# Shaping a helical minibinder against arsenate reductase ArsC

The target is the bacterial arsenate reductase ArsC: MRTVAPDHLDNALSAGLQQGNQGNSAPTKKLLFVCIENSNRSQMSQAFAKMMGGENVDAYSAGSKPSGIVNPKAIAAMKELGYDLSTHDSKSLEEVKAFAPFDAVVTMGCGDACPWMPAKKFVDWEIPDPKHLEPAAFNIVRDIIQGKVKQLLLEI

The starting design is a 68-residue minibinder: QQQQRIERELENYLEIFIIYLKLYQEAEKKDGSDSDEAKYLYAEMSAVAFQYLEAKRELEELERRQQQ

Modelled complex:
Amino acid sequence: MRTVAPDHLDNALSAGLQQGNQGNSAPTKKLLFVCIENSNRSQMSQAFAKMMGGENVDAYSAGSKPSGIVNPKAIAAMKELGYDLSTHDSKSLEEVKAFAPFDAVVTMGCGDACPWMPAKKFVDWEIPDPKHLEPAAFNIVRDIIQGKVKQLLLEI
Amino acid sequence: QQQQRIERELENYLEIFIIYLKLYQEAEKKDGSDSDEAKYLYAEMSAVAFQYLEAKRELEELERRQQQ
Repeated sequence: MRTVAPDHLDNALSAGLQQGNQGNSAPTKKLLFVCIENSNRSQMSQAFAKMMGGENVDAYSAGSKPSGIVNPKAIAAMKELGYDLSTHDSKSLEEVKAFAPFDAVVTMGCGDACPWMPAKKFVDWEIPDPKHLEPAAFNIVRDIIQGKVKQLLLEI
Repeated sequence: QQQQRIERELENYLEIFIIYLKLYQEAEKKDGSDSDEAKYLYAEMSAVAFQYLEAKRELEELERRQQQ
């Protein structure tokens, strides 16, 4: 493990010209995940994209009607997998608009409330809102999202 | 191989789970959570959830044994 620098686990650039493990790789892919509140589905999707994509992916999430809160059930569900979702914020689409265009925009149950974003690919996942599910069932929706993100990353 | 078969079973359970979840939420919205239809769909969803969790535990056991 390369622990001297955080980025790409390769710190040769800090001493001069560095050829990191990402130095001649494909450009970083920008992904936006959207649900209604940005409290559950889109937050877990963003987290999985970051976990699986690493430095190859810039993952964003937003809500068409953000609640302002990341659901404690989602935080607990992702903590089980070693990801600290409590560092995330519930955000509006306006707050992420400046990062457009995206390589993909994924919508999850926001319907007509999803304004247009410039993107190369648009995907709608029909994932029901897990907000009121007991934790065991909530975590099954988490696992569904994990599988969807994994497939998305293979396609982009 | 046996690991790949179980992984396909898990994917199938997740698909069935989400179908029942959608149907449950539609029934809940239409007639409330106490309706006979909503209670039936919730029970079916829960049964699939247990099947998923059992298969997932089987996969984890298989992976643990194959690391030795």

The site combines a target helix, which presents Ala136, Ala137, Ile140, Val141, Arg142, Asp143 and Ile144, with the loop residues Glu126, Pro128, Asp129 and Leu133. Throughout, residues numbered above 100 are the target's and the rest are the binder's.

However plausible they look, all structures and binding effects here are computed predictions, not measurements. Each trial makes one or more swaps in the best design so far, the incumbent, and is compared with it.

## The nonpolar face and its polar rim

Trial 1 makes F17L+I18V+K56E. On the binder's first helix, Phe17 rests against Ala137, Ile140 and Val141, and Ile18 against Pro128 and Ile144. On the second, Lys56 forms a salt bridge with Asp143 while lying near the like-charged Arg142. The variant ranks far worse and has no reliable bound pose. Smaller nonpolar side chains may leave gaps, and glutamate may repel Asp143, but the effects cannot be separated.

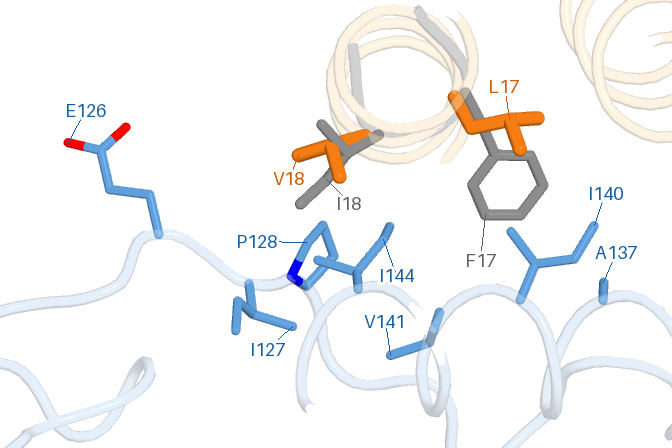
I18V+F17L, laid onto the incumbent's pose, with old side chains in gray, new ones in orange and target residues, including Pro128, Ile140 and Ile144, in blue. Each close-up shows one of several predicted models, with close polar atoms joined by dashes; the description keeps to bonds found in a majority of the models.

Trial 2 tries Q25R on the first helix, where Gln25 hydrogen-bonds to the backbone of Asp129. It ranks about the same, so the incumbent stays. Arginine keeps that bond and also reaches the backbone of Lys131, while the binder's Tyr42 gains a bond to the backbone of Glu134. Extra hydrogen bonds may add little when they merely replace bonds to water.

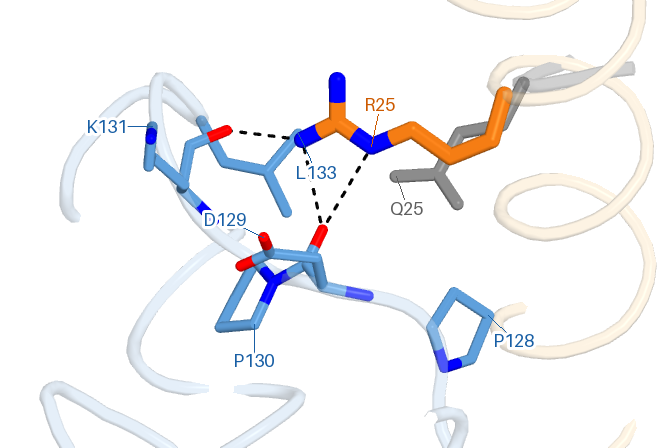
Q25R beside the target's Pro128, Asp129, Lys131 and Leu133.

Trial 3 combines F17I+K22L+Q25L. Phe17 lies on the target helix, Gln25 bonds to the loop, and Lys22 touches Pro128 and pairs with Glu126. The result ranks far worse. The binder cannot be placed with confidence, perhaps because leucine can form neither polar link and isoleucine lacks the ring's broad surface.

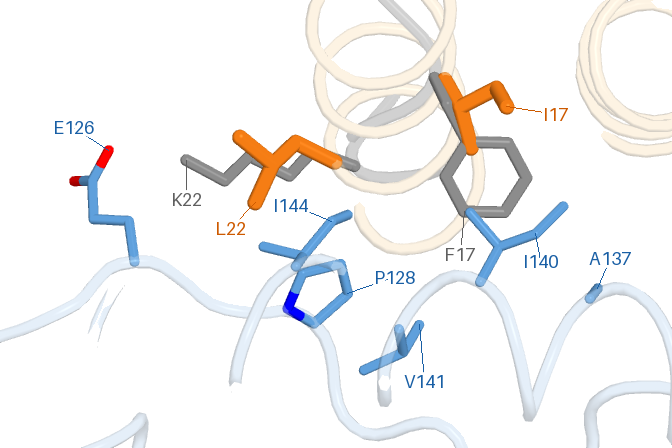
F17I+K22L with the target's Glu126, Pro128, Ala137 and Ile140.

In trial 4, I18V+K22L+K56A shortens the side chain between Pro128 and Ile144 and replaces the lysines paired with Glu126 and Asp143. This too ranks far worse, with no dependable pose. Losing the salt bridges is a plausible cause, though valine may contribute.

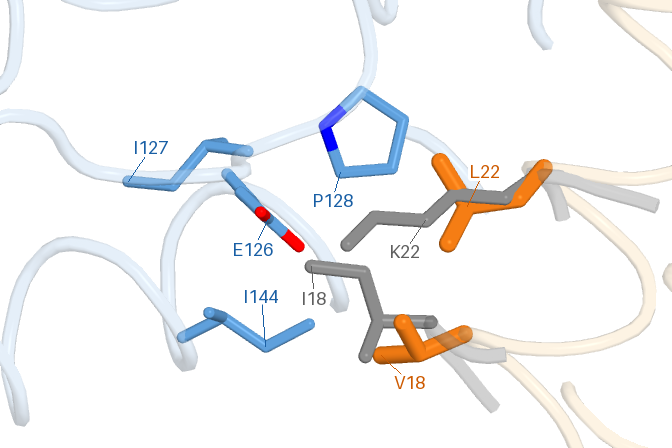
I18V+K22L near the target's Glu126, Ile127, Pro128 and Ile144.

Trial 5 introduces L14F+L21I+Q25H. Leu14 sits against Ile144, Leu21 against Pro128 and Leu133, and Gln25 at the backbone of Asp129. The ranking is far worse, and no convincing complex emerges. Each swap keeps roughly the same polarity, so altered shape or reach may be the trouble.

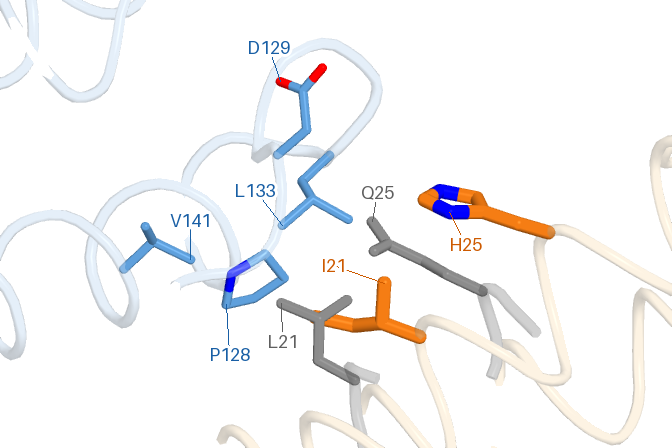
L21I+Q25H with the target's Pro128, Asp129, Leu133 and Val141.

Trial 6 reverses a charge with E7K, at a first-helix glutamate that has no steady target contact. The design ranks level with the incumbent and is not kept. Lys7 finds no partner either, and a new contact between the binder's Met45 and Leu133 brings no evident benefit.

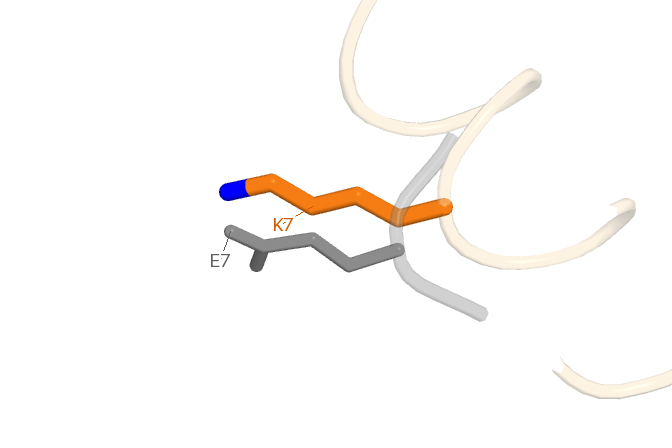
E7K, with no target residue near enough to draw.

Trial 7 makes L21M+Q25F+A49Y. Leu21 and Gln25 meet the target loop, while Ala49, on the second helix, only grazes Ile140. The combination ranks far worse and yields no trustworthy pose. Phenylalanine cannot keep the bond to Asp129, and the added rings may crowd the interface, but no single swap can be blamed.

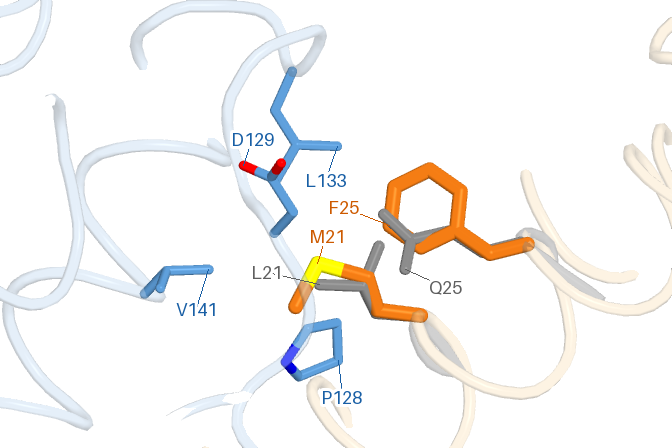
L21M+Q25F laid onto the incumbent's pose, by the target's Pro128, Asp129 and Leu133.

In trial 8, L14Q+I18K+K56S changes Leu14 and Ile18, which both lean on Ile144, along with the lysine paired with Asp143. It ranks far worse, leaving the binder's placement uncertain. Polar groups are probably costly to bury against Ile144 and Pro128, and serine cannot form a salt bridge.

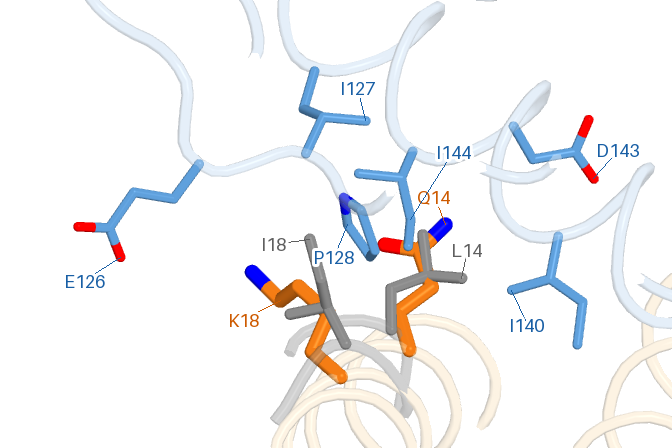
I18K+L14Q near the target's Pro128, Ile140, Asp143 and Ile144.

## The second helix and the target's Ile140

Trial 9 applies A49Q to the alanine that just reaches Ile140. The variant ranks better and becomes the incumbent. Gln49 lies against both Ala137 and Ile140, and Leu14 gains contact with Asp143. The longer side chain seems to fill space that alanine leaves empty: although glutamine has a polar tip, its methylene groups can cover nonpolar surface.

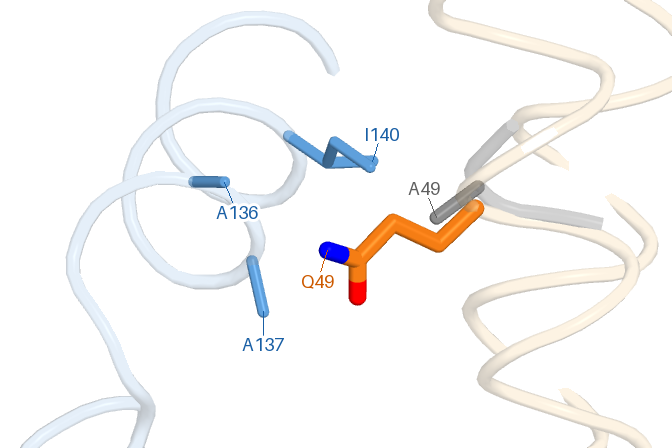
A49Q with the target's Ala136, Ala137 and Ile140.

Trial 10 tests Y52K, one turn along, where Tyr52 covers Ile140 and Asp143 and hydrogen-bonds to the latter. This single swap ranks far worse, and no reliable pose remains. Lysine could in principle pair with Asp143, but charge apparently cannot replace a flat ring carrying a well-placed hydroxyl.

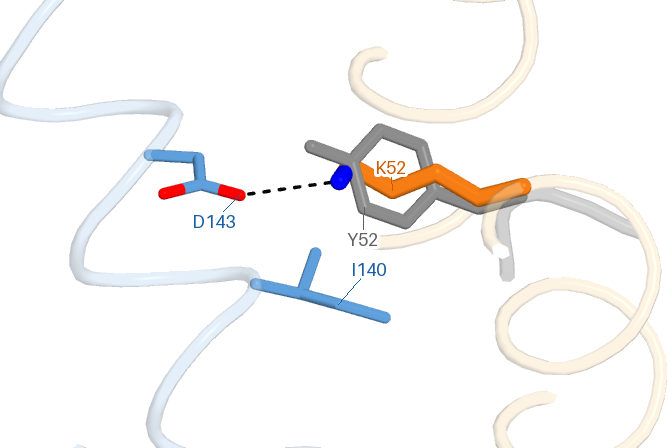
Y52K with the target's Ile140 and Asp143.

## The first helix around position 18

Trial 11 repeats E7K, now alongside Gln49, with Glu7 still making no lasting contact. The ranking hardly moves and the swap is set aside. Lys7 again stays clear of the target, which probably explains why.

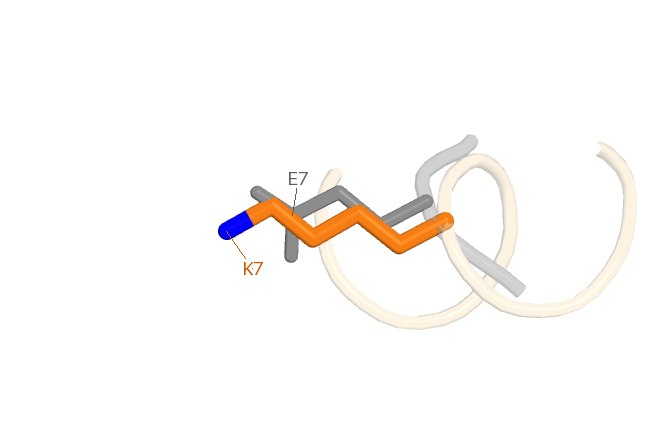
E7K, with no target residue within drawing distance.

Trial 12 makes I18A, where the incumbent's Ile18 touches Ile127, Pro128 and Ile144. It ranks about the same and is not adopted. Ala18 only brushes Pro128 and Ile144, and Lys22 loses its packing against Glu126 and Pro128 as well as a bond to the Glu126 backbone. These contacts appear dispensable, so lost bulk at position 18 is an unlikely explanation for trials 1 and 4.

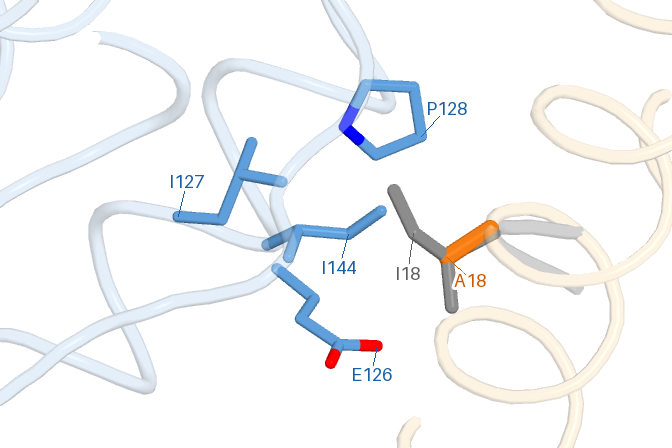
I18A among the target's Glu126, Ile127, Pro128 and Ile144.

In trial 13, E15D shortens a glutamate with no stable partner on the target. The two designs rank alike, and the incumbent stands. Asp15 keeps the charge and remains unengaged.

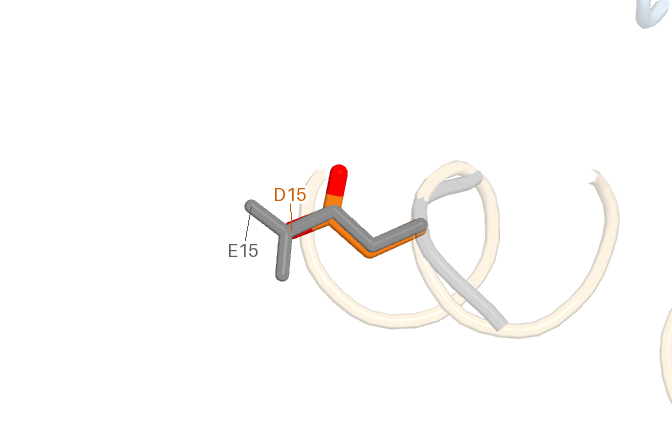
E15D, with no target residue close enough to show.

Trial 14 joins E7K+I18A+I19M. Of the old residues only Ile18 steadily meets the target, at Ile127, Pro128 and Ile144. The variant ranks better, and all three swaps are carried forward with Gln49. Ala18 rests on Pro128, Lys7 and Met19 make no steady contact, and Lys22 loses the same contacts as in trial 12. The contacts do not explain the gain. Since E7K and I18A are each neutral alone, it may come from I19M or from the combination.

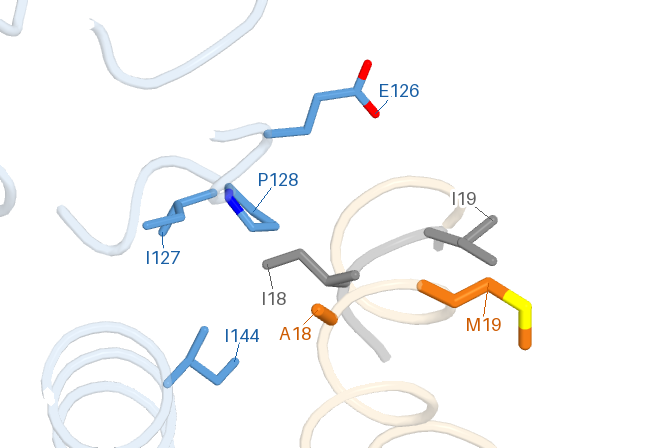
I18A+I19M with the target's Glu126, Ile127, Pro128 and Ile144.

## The loop contacts and the outer surface

Trial 15 isolates Q25F, replacing the glutamine bonded to the backbone of Asp129. It ranks far worse. Phe25 settles against Pro128, the hydrogen bond is gone and the pose shifts. Because arginine keeps both the bond and the ranking in trial 2, this position probably needs a donor that can reach the loop backbone.

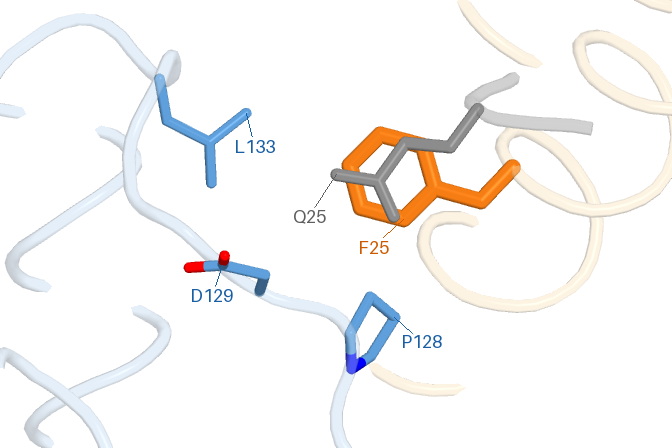
Q25F beside the target's Pro128, Asp129 and Leu133.

Trial 16 tries E11D at a first-helix position without persistent target contact. The ranking is essentially unchanged, so Glu11 stays. Aspartate makes no contact either, suggesting that length matters little here.

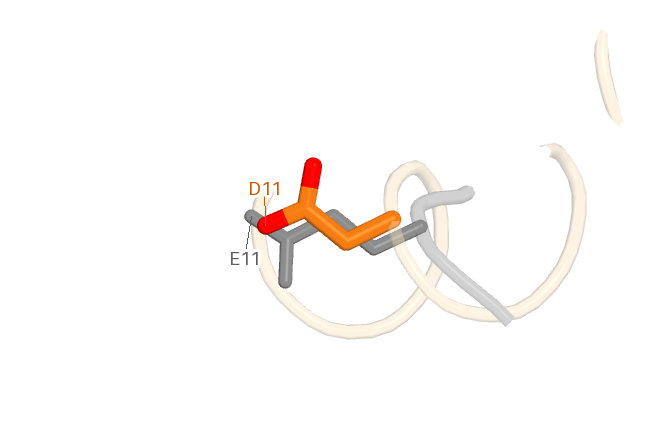
E11D, with no target residue near enough to appear.

Trial 17 combines E11D+E15D+K22S. Neither glutamate engages the target, while Lys22 still forms its salt bridge with Glu126. The variant ranks on a par with the incumbent, which is retained. Ser22 merely skims Pro128, so the salt bridge appears optional, at least in this background.

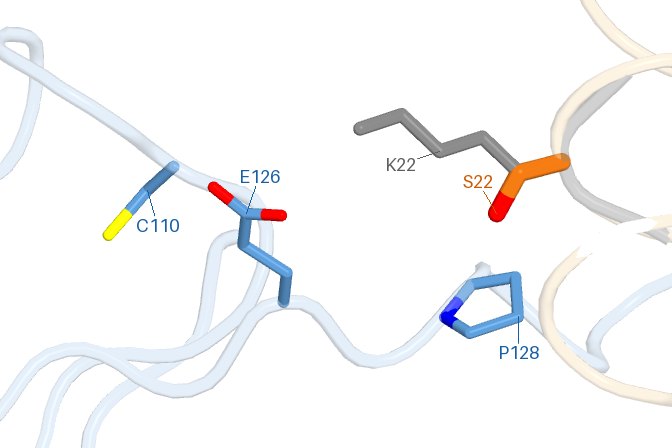
K22S with the target's Cys110, Glu126 and Pro128.

## The interface as a whole

The best design comes from trial 14, carries E7K+I18A+I19M+A49Q, and ranks far better than the start, with a confidently predicted interface. Its sequence is: QQQQRIKRELENYLEIFAMYLKLYQEAEKKDGSDSDEAKYLYAEMSAVQFQYLEAKRELEELERRQQQ

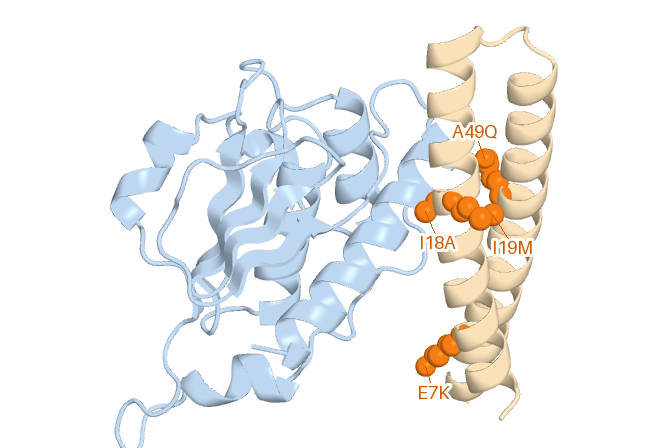
The final complex, with the target in pale blue, the binder in pale orange and side chains that differ from the start as orange spheres.

The predictions favor a binder that covers the nonpolar face of the ArsC helix while hydrogen-bonding to the neighboring loop. The clearest evidence comes from single swaps. Position 52 favors tyrosine over lysine, with its ring on Ile140 and a hydrogen bond to Asp143. Position 49 favors glutamine over alanine, reaching Ala137 and Ile140. Position 25 favors a donor, glutamine or arginine, for the Asp129 backbone.

Nonpolar Leu14, Phe17 and Leu21 cover Ile144, Ala137, Ile140, Pro128 and Leu133, and Lys56 pairs with Asp143. Every variant that changes them ranks far worse, so they seem worth keeping, although none is tested alone. Position 18 can be as small as alanine, position 22 can apparently give up its charge, and positions 7, 11 and 15 tolerate the swaps tried.

The predictions argue against trading the ring at 52 for a charge or the donor at 25 for a nonpolar ring, and against reshaping or making polar several core contacts at once.